# Design review: a minibinder for a PrcB family protein

The target was the protease complex subunit PrcB family protein from Eubacterium ventriosum.

Target sequence: KDIDFTVVAEIEMPLEVKQIVEKRKEQPFKVTYSDNQYTYIIIGYGRQNHQDYSIKVNNLYETKNGIYIKTEFQGPKEYSNSENVTYPYIVVKIQQTDKSVIFSE

Starting binder sequence: QKKKETVFSLEATNGRPSFTFSMPFPSSSPSSPSFSESDVEFLLLILKILIARGRVKLRYRRAFDDKEVEVDVDEDNAEPVLRYIEALLNR

In silico complex, binder last:
Amino acid sequence: KDIDFTVVAEIEMPLEVKQIVEKRKEQPFKVTYSDNQYTYIIIGYGRQNHQDYSIKVNNLYETKNGIYIKTEFQGPKEYSNSENVTYPYIVVKIQQTDKSVIFSE
Amino acid sequence: QKKKETVFSLEATNGRPSFTFSMPFPSSSPSSPSFSESDVEFLLLILKILIARGRVKLRYRRAFDDKEVEVDVDEDNAEPVLRYIEALLNR
Repeated sequence: KDIDFTVVAEIEMPLEVKQIVEKRKEQPFKVTYSDNQYTYIIIGYGRQNHQDYSIKVNNLYETKNGIYIKTEFQGPKEYSNSENVTYPYIVVKIQQTDKSVIFSE
Repeated sequence: QKKKETVFSLEATNGRPSFTFSMPFPSSSPSSPSFSESDVEFLLLILKILIARGRVKLRYRRAFDDKEVEVDVDEDNAEPVLRYIEALLNR
């Protein structure tokens, strides 16, 4: 039921995933991308005026209805004075699946 | 009655690679209008990425009658198809 997953670093992302994140990064978004080997689950939180946000995968599990993922978006513990616009996102990789991904909260 | 939620599925010839684009979470993004100009532009990018590998099957579920629609898309009809879908989803 629980699914093994990897959080994918930017340098390891497929080009197609990089393009999608770059185009949509200013808005919150949810996308899946599947090739012959993997399914990538991509969640962006849009433009932020600070740095040091974190994103945690709280749950990732499979049911007969689909793949359920729950993430948690955590703000910085301390705001810096720098004006660093950031675009927090996470890319999660699992074994390729034809099941729908359901983004739960 | 079914709640409006739009999920687009786009796949290249032979089924891979594929994308699924979920419309916004009910709690984080507005659902009305359910499909914006920026969503059209985003789907056009996805189509450009996939069309480079051949024809693309675009699937979506119409909210008003809950029927799944499948359309074959290429360079020539990509934008007209998305504009048609935009009009349907925003009425």

All structures and outcomes here were computed, and none was confirmed by experiment.

## Trial 1: leucine 45 to phenylalanine

Leu45, in the binder's first helix, rested against target Lys23. The binder with phenylalanine there was predicted to be a stronger hit than the starting design and became the parent, the base for further changes. Phe45 reached target Gln19 and Ile20 as well as Lys23, although binder Thr20 lost a backbone hydrogen bond to target Thr32. The larger ring probably covered more nonpolar surface on the target helix.

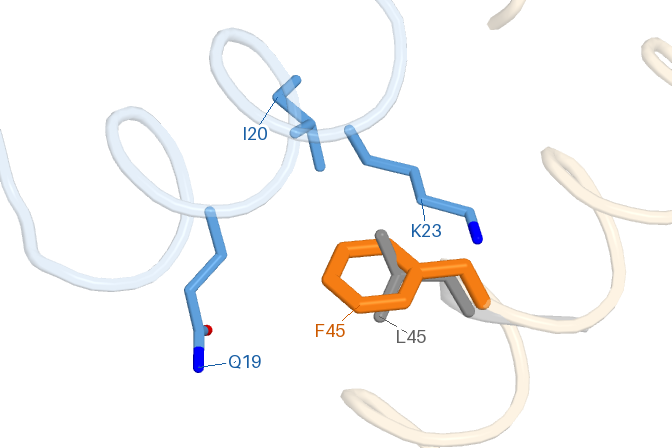
Leucine 45 to phenylalanine, with the old side chain gray, the new one orange and target Gln19, Ile20 and Lys23 blue. Here and below, any dashes link polar atoms that lie close in one sampled model; the text follows the consensus of the predictions, so the two can differ.

## Trial 2: arginine 16 to asparagine

Arg16, in a binder loop, touched target Ser34 and Asn36, hydrogen-bonded to Gln96 and the Asp35 backbone, and formed a salt bridge with Asp98. With asparagine, predicted affinity fell. Asn16 kept only contact with target Asp35 and Asn36, while binder Phe21 gained contact with target Val31. Shortening the side chain and removing its charge likely cost the polar bonds.

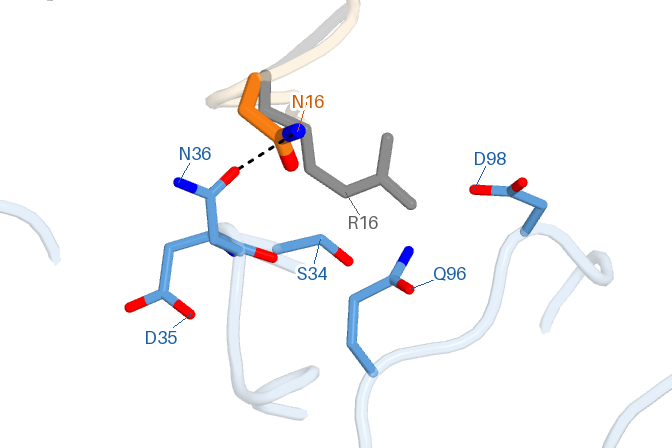
Arginine 16 to asparagine, with target Asp35, Asn36, Gln96 and Asp98.

## Trial 3: proline 17 to lysine, aspartate 39 to arginine, phenylalanine 42 to isoleucine

Pro17, in the binder's second strand, touched target Tyr33. In the binder helix, Asp39 formed a salt bridge with target Arg24, and Phe42 lay against target Ile20, Lys23, Arg24 and Val31. According to the model, these changes sharply decreased binding, and the binder could not be placed reliably. Charge repulsion at Arg24 and loss of the ring were plausible causes, but neither was isolated.

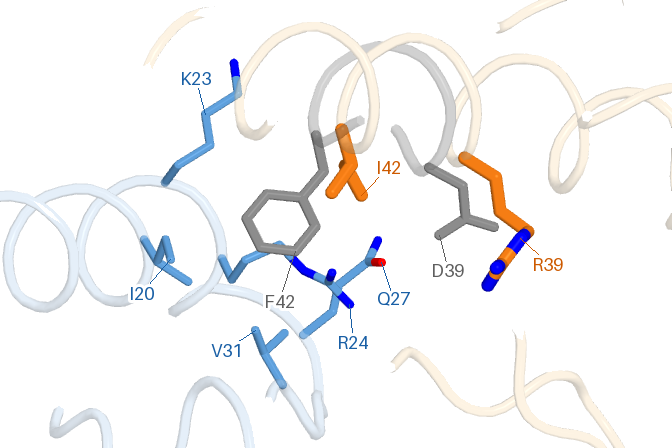
Phenylalanine 42 to isoleucine and aspartate 39 to arginine, with target Ile20, Lys23, Arg24 and Val31.

## Trial 4: serine 18 to alanine

Ser18, in the binder strand, paired backbone to backbone with target Ser34. The alanine variant was predicted to be a comparable hit and was not kept. The pairing survived, suggesting that the hydroxyl added little.

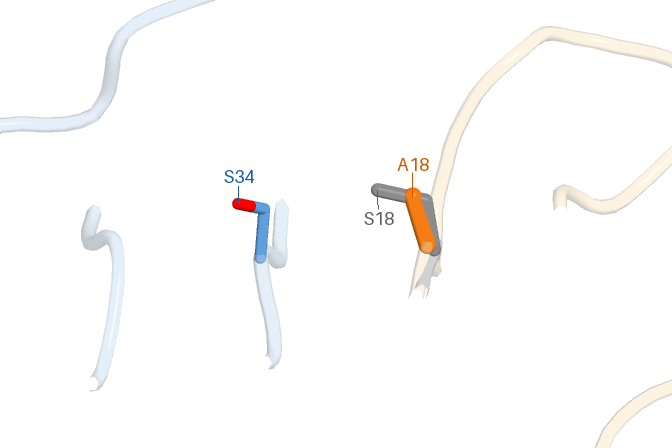
Serine 18 to alanine, with target Ser34.

## Trial 5: proline 24 to tyrosine

Pro24, further along the binder strand, had no consistent target contact. With tyrosine, modelled affinity rose, and this design became the parent. Tyr24 paired with the backbone of target Lys30, lay against Lys30, Val101 and Phe103, and hydrogen-bonded to the Val101 backbone. Replacing proline supplied a backbone NH and an aromatic ring, and both probably helped.

The binder also shifted, so that its Thr20 paired with target Ser34 and its Ser22 with target Thr32. Binder Lys3 reached target Asn65 and Ile102, and binder Pro17 met target Asn36, while binder Arg16 left target Asp35 and Asn36.

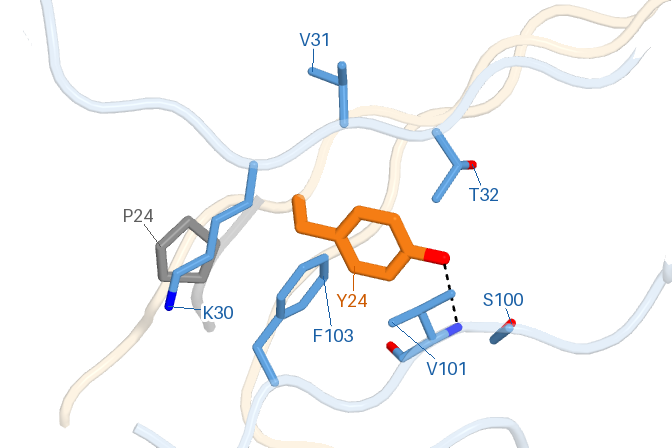
Proline 24 to tyrosine, with the old binder laid onto the new pose beside target Lys30, Val101 and Phe103.

## Trial 6: lysine 4 to proline

Lys4, in the binder's N-terminal loop, made no lasting target contact. In the model, proline there decreased binding. Pro4 made no lasting contact either, but neighbouring Lys3 lost its hydrogen bond to the target Asn65 backbone and its contact with Ile102. Proline may have constrained the loop unfavorably in this particular sequence.

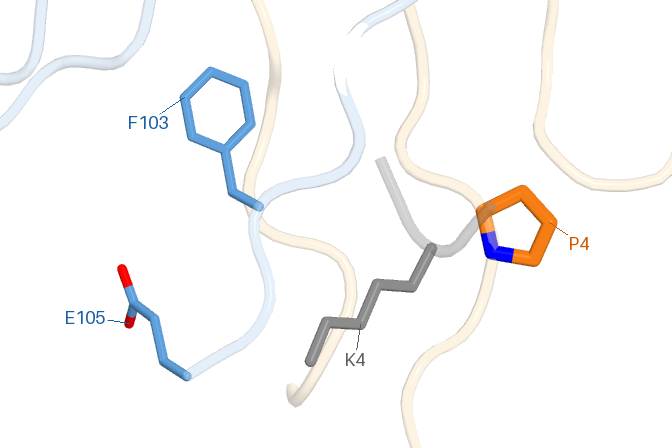
Lysine 4 to proline, with target Phe103 and Glu105.

## Trial 7: lysine 2 to proline, lysine 4 to proline, aspartate 76 to glutamate

None of these binder loop residues consistently touched the target. The variant was predicted to be a hit comparable to the parent, which was retained. The new residues also made no stable contacts, leaving unexplained why Pro4 was tolerated in this combination.

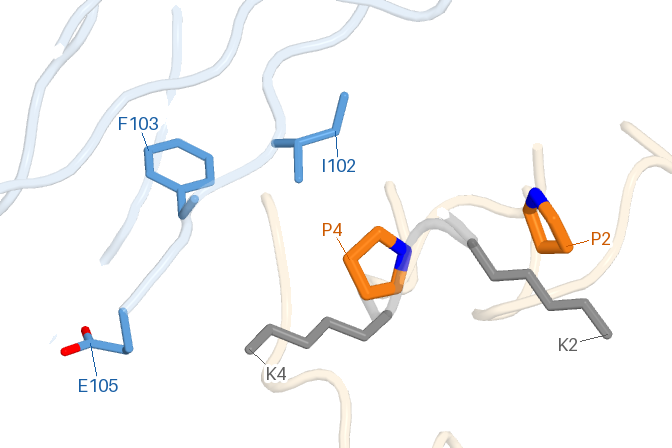
Lysines 2 and 4 to proline, with target Ile102, Phe103 and Glu105.

## Trial 8: serine 22 to lysine

Ser22, in the binder strand, paired with the backbone of target Thr32. With lysine, computed affinity fell. Lys22 kept the pairing and added a hydrogen bond to the target Asp98 backbone, but binder Lys3 lost its hold on target Asn65 and Ile102. The new bond apparently did not repay the cost of accommodating a long side chain.

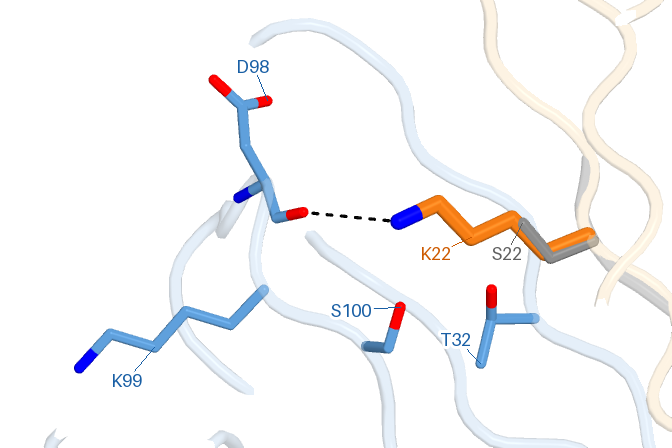
Serine 22 to lysine, with target Thr32, Asp98, Lys99 and Ser100.

## Trial 9: lysine 4 to proline, phenylalanine 19 to aspartate, valine 73 to alanine

Phe19, in the binder strand, leaned on target Asp35, while binder loop residues Lys4 and Val73 had no regular partners. According to the model, the combination decreased binding. Asp19 touched target Asp35 and hydrogen-bonded to Tyr33, but sat near the like charge of Glu16. Binder Arg61 gained a hydrogen bond to target Ser100, and binder Lys3 again lost its contacts. Repulsion may have contributed, though Pro4 alone had already been unfavorable.

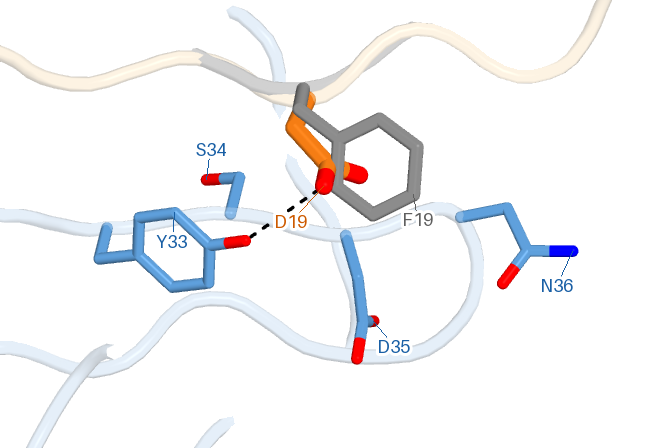
Phenylalanine 19 to aspartate, with target Tyr33, Ser34, Asp35 and Asn36.

## Trial 10: threonine 20 to valine

Thr20, in the binder strand, paired with the backbone of target Ser34. The binder with valine was predicted to be a weaker hit than the parent. The pairing held after the hydroxyl became a methyl, and binder Tyr24 gained contact with target Thr32, so the contacts did not explain the decline.

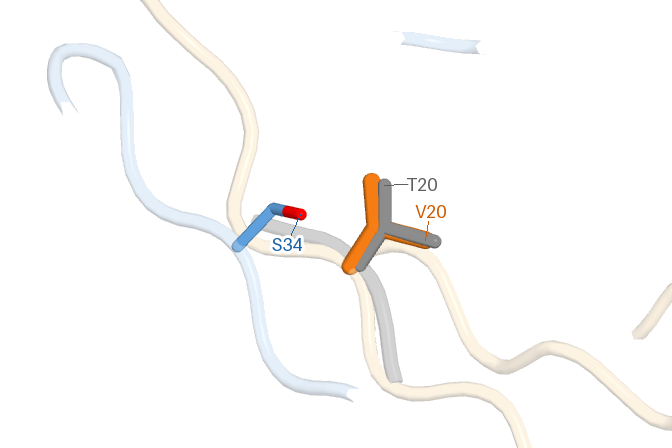
Threonine 20 to valine, with target Ser34.

## Trial 11: glutamate 41 to alanine, phenylalanine 45 to leucine, arginine 53 to tyrosine

On the binder helix, Glu41 and Arg53 formed salt bridges with target Lys23 and Glu16 respectively, and Phe45 covered target Gln19 and Lys23. With these changes, predicted affinity fell steeply, and no dependable binding arrangement emerged. Removing the charge pairs and the ring together probably undermined the helix's grip, although each change's share was unknown.

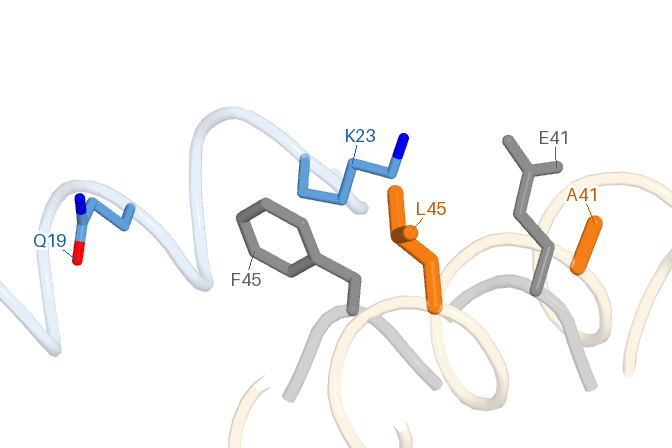
Phenylalanine 45 to leucine and glutamate 41 to alanine, laid onto the earlier pose beside target Gln19 and Lys23.

## Trial 12: lysine 3 to leucine, proline 17 to glutamine, phenylalanine 19 to tyrosine

Binder Lys3 hydrogen-bonded to the target Asn65 backbone and touched Ile102. In the binder strand, Pro17 met target Asn36 and Phe19 met target Asp35. In the model, these changes increased binding, and all were carried into the new parent.

Leu3 had no stable contact, Gln17 only grazed Asn36, and Tyr19 stayed against Asp35. However, binder Arg16 and Ser18 gained backbone hydrogen bonds to target Asn36. Removing proline may have freed the strand to form them, but that change was not tested alone.

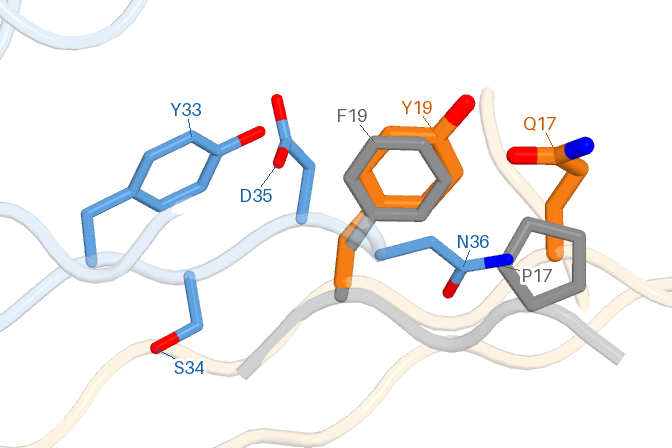
Phenylalanine 19 to tyrosine and proline 17 to glutamine, with target Tyr33, Ser34, Asp35 and Asn36.

## Trial 13: tyrosine 19 to phenylalanine

Binder Tyr19 rested on target Asp35. The reverted binder was predicted to be a comparable hit, and the parent kept tyrosine. Phe19 made the same contact, suggesting that the preceding gain came from position 3, position 17 or both.

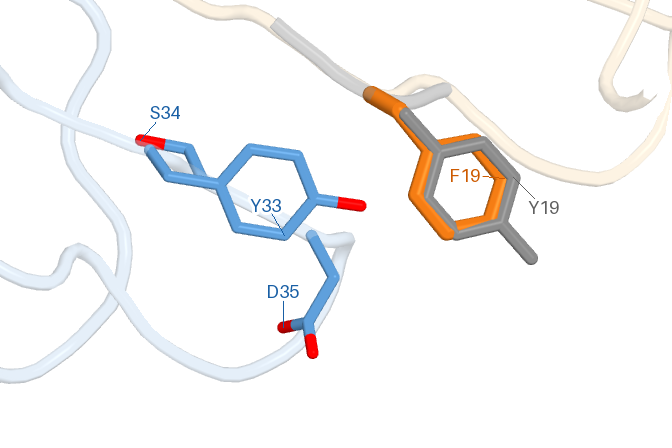
Tyrosine 19 to phenylalanine, with target Tyr33, Ser34 and Asp35.

## Trial 14: glutamine 17 to arginine, phenylalanine 45 to tyrosine, arginine 53 to lysine

In the binder, Gln17 brushed target Asn36, Phe45 covered target Gln19 and Lys23, and Arg53 paired with target Glu16. With these changes, modelled affinity stayed where it was, and the parent stood. Each replacement kept its partners, while binder Tyr19 gained target Tyr33 and binder Ile46 lost target Ile20. Preserving the ring at 45 and the positive charge at 53 probably made the set tolerable.

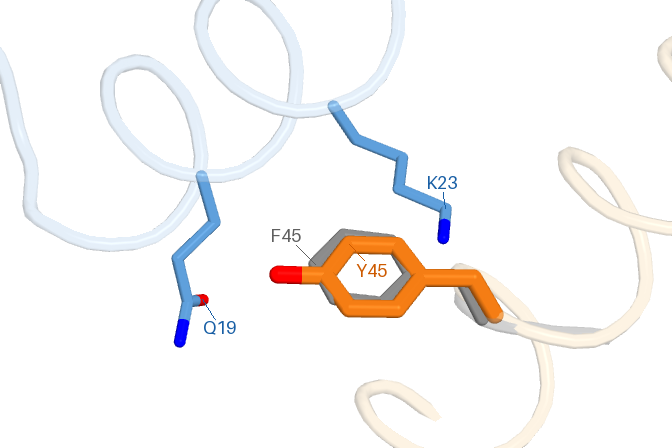
Phenylalanine 45 to tyrosine, with target Gln19 and Lys23.

## Trial 15: serine 38 to aspartate

Ser38, in the binder helix, made a backbone hydrogen bond to target Arg24 and also bonded to Gln27. According to the model, aspartate left binding unaffected, and it was not adopted. Asp38 kept those bonds, so either small polar residue seemed adequate.

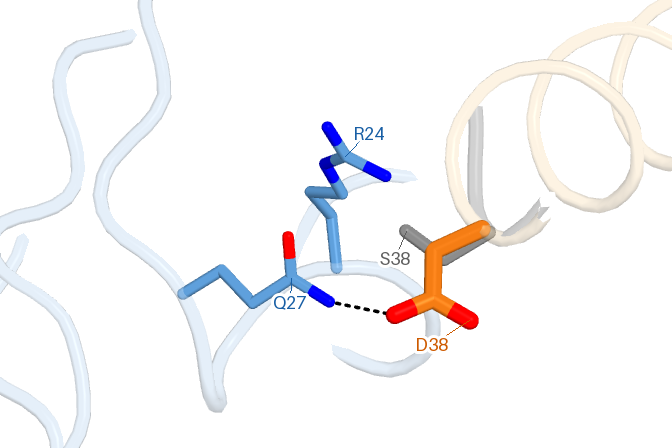
Serine 38 to aspartate, with target Arg24 and Gln27.

## Trial 16: threonine 20 to valine

Binder Thr20 still paired with target Ser34 in the current parent. This time the valine variant was predicted to be a comparable hit, though threonine was retained. The pairing again survived. The added bonds to target Asn36 may have made the strand more tolerant than in trial 10.

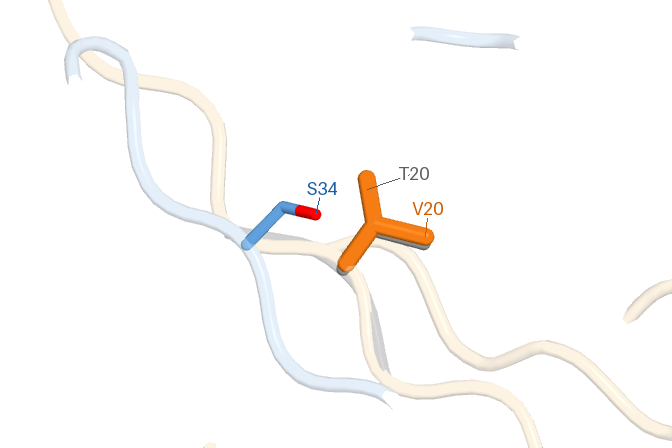
Threonine 20 to valine, beside target Ser34.

## Trial 17: serine 18 to asparagine, phenylalanine 21 to tryptophan, isoleucine 46 to leucine

In the binder strand, Ser18 made a backbone hydrogen bond to target Asn36, and Phe21 sat against target Ile20 and Val31. Ile46, in the binder helix, also touched Ile20. With these changes, computed affinity dropped sharply, and the complex could not be modelled with confidence. Tryptophan and leucine may have fitted poorly around Ile20, but Asn18 could not be excluded as a cause.

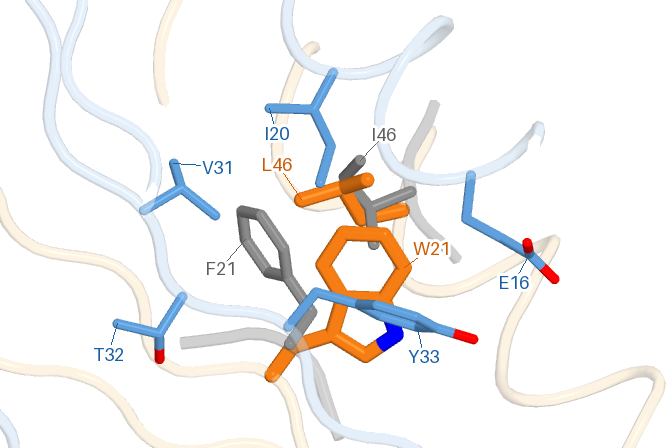
Phenylalanine 21 to tryptophan and isoleucine 46 to leucine, with target Glu16, Ile20, Val31 and Tyr33.

## Trial 18: serine 18 to proline, serine 22 to asparagine, valine 71 to phenylalanine

Binder Ser18 and Ser22 made backbone hydrogen bonds to target Asn36 and Thr32 respectively, while Val71, in the binder's fourth strand, had no persistent contact. In the model, the changes left binding about the same, and they were not kept.

Pro18 skimmed target Ser34 and Asp35, Asn22 kept its pairing and added a hydrogen bond to Thr32, and Phe71 found no partner. Binder Gln17, Phe42 and Ile49 gained contact with target Asn36, Ile20 and Glu16 respectively, perhaps offsetting the lost bonds from binder positions 16 and 18 to Asn36.

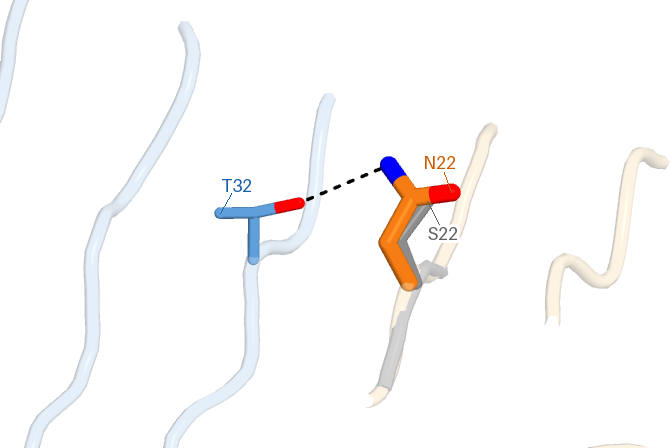
Serine 22 to asparagine, with target Thr32.

## Trial 19: glutamine 1 to leucine

Gln1, at the binder's N terminus, lightly brushed target Tyr68. The binder with leucine was predicted to be a comparable hit and did not replace the parent. Leu1 touched target Asn65, and binder Arg53 added contact with target Glu16. The terminus was probably too peripheral to matter much.

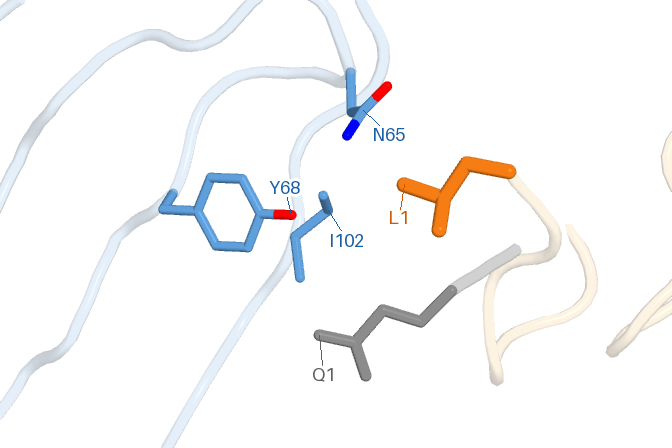
Glutamine 1 to leucine, with the old binder laid onto the new pose beside target Asn65, Tyr68 and Ile102.

## The final design

The best design came from trial 12 and was predicted to bind far better than the start, with a confidently modelled interface. It carried lysine 3 to leucine, proline 17 to glutamine, phenylalanine 19 to tyrosine, proline 24 to tyrosine and leucine 45 to phenylalanine.

Final binder sequence: QKLKETVFSLEATNGRQSYTFSMYFPSSSPSSPSFSESDVEFLLFILKILIARGRVKLRYRRAFDDKEVEVDVDEDNAEPVLRYIEALLNR

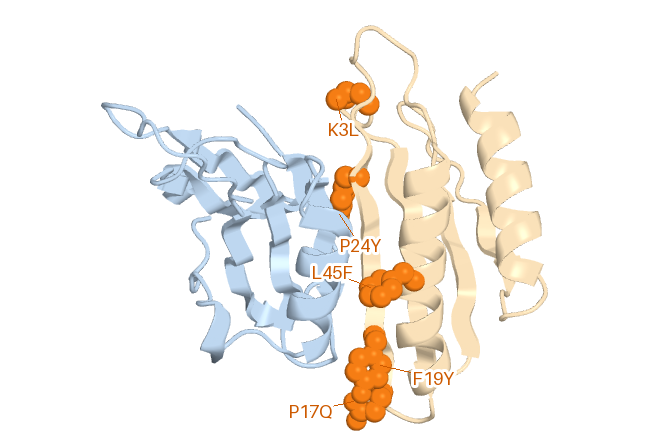
The final complex, with the target pale blue, the binder pale orange and side chains that differ from the start as orange spheres.

## What this target wants from a binder

The predictions favored a binder strand hydrogen-bonded through its backbone along target Lys30 to Asn36. Tyrosine suited binder position 24, where it reached target Val101 and Phe103, while nonpolar Phe21, Met23 and Ile46 covered the target's Ile20 and Val31 patch. Either phenylalanine or tyrosine served at binder position 19.

On the binder helix, the favored designs placed aromatic rings at 42 and 45 against target Gln19, Lys23 and Arg24. Complementary charges flanked them, with binder Asp39 facing target Arg24 and arginine or lysine at 53 facing target Glu16.

The predictions argued against binder Asn16 and Lys22 and, in some backgrounds, Pro4 and Val20. Asp19 was suspect but never isolated. The combinations most clearly to avoid were those that removed helix salt bridges along with an aromatic ring, or reshaped the binder's contacts around target Ile20.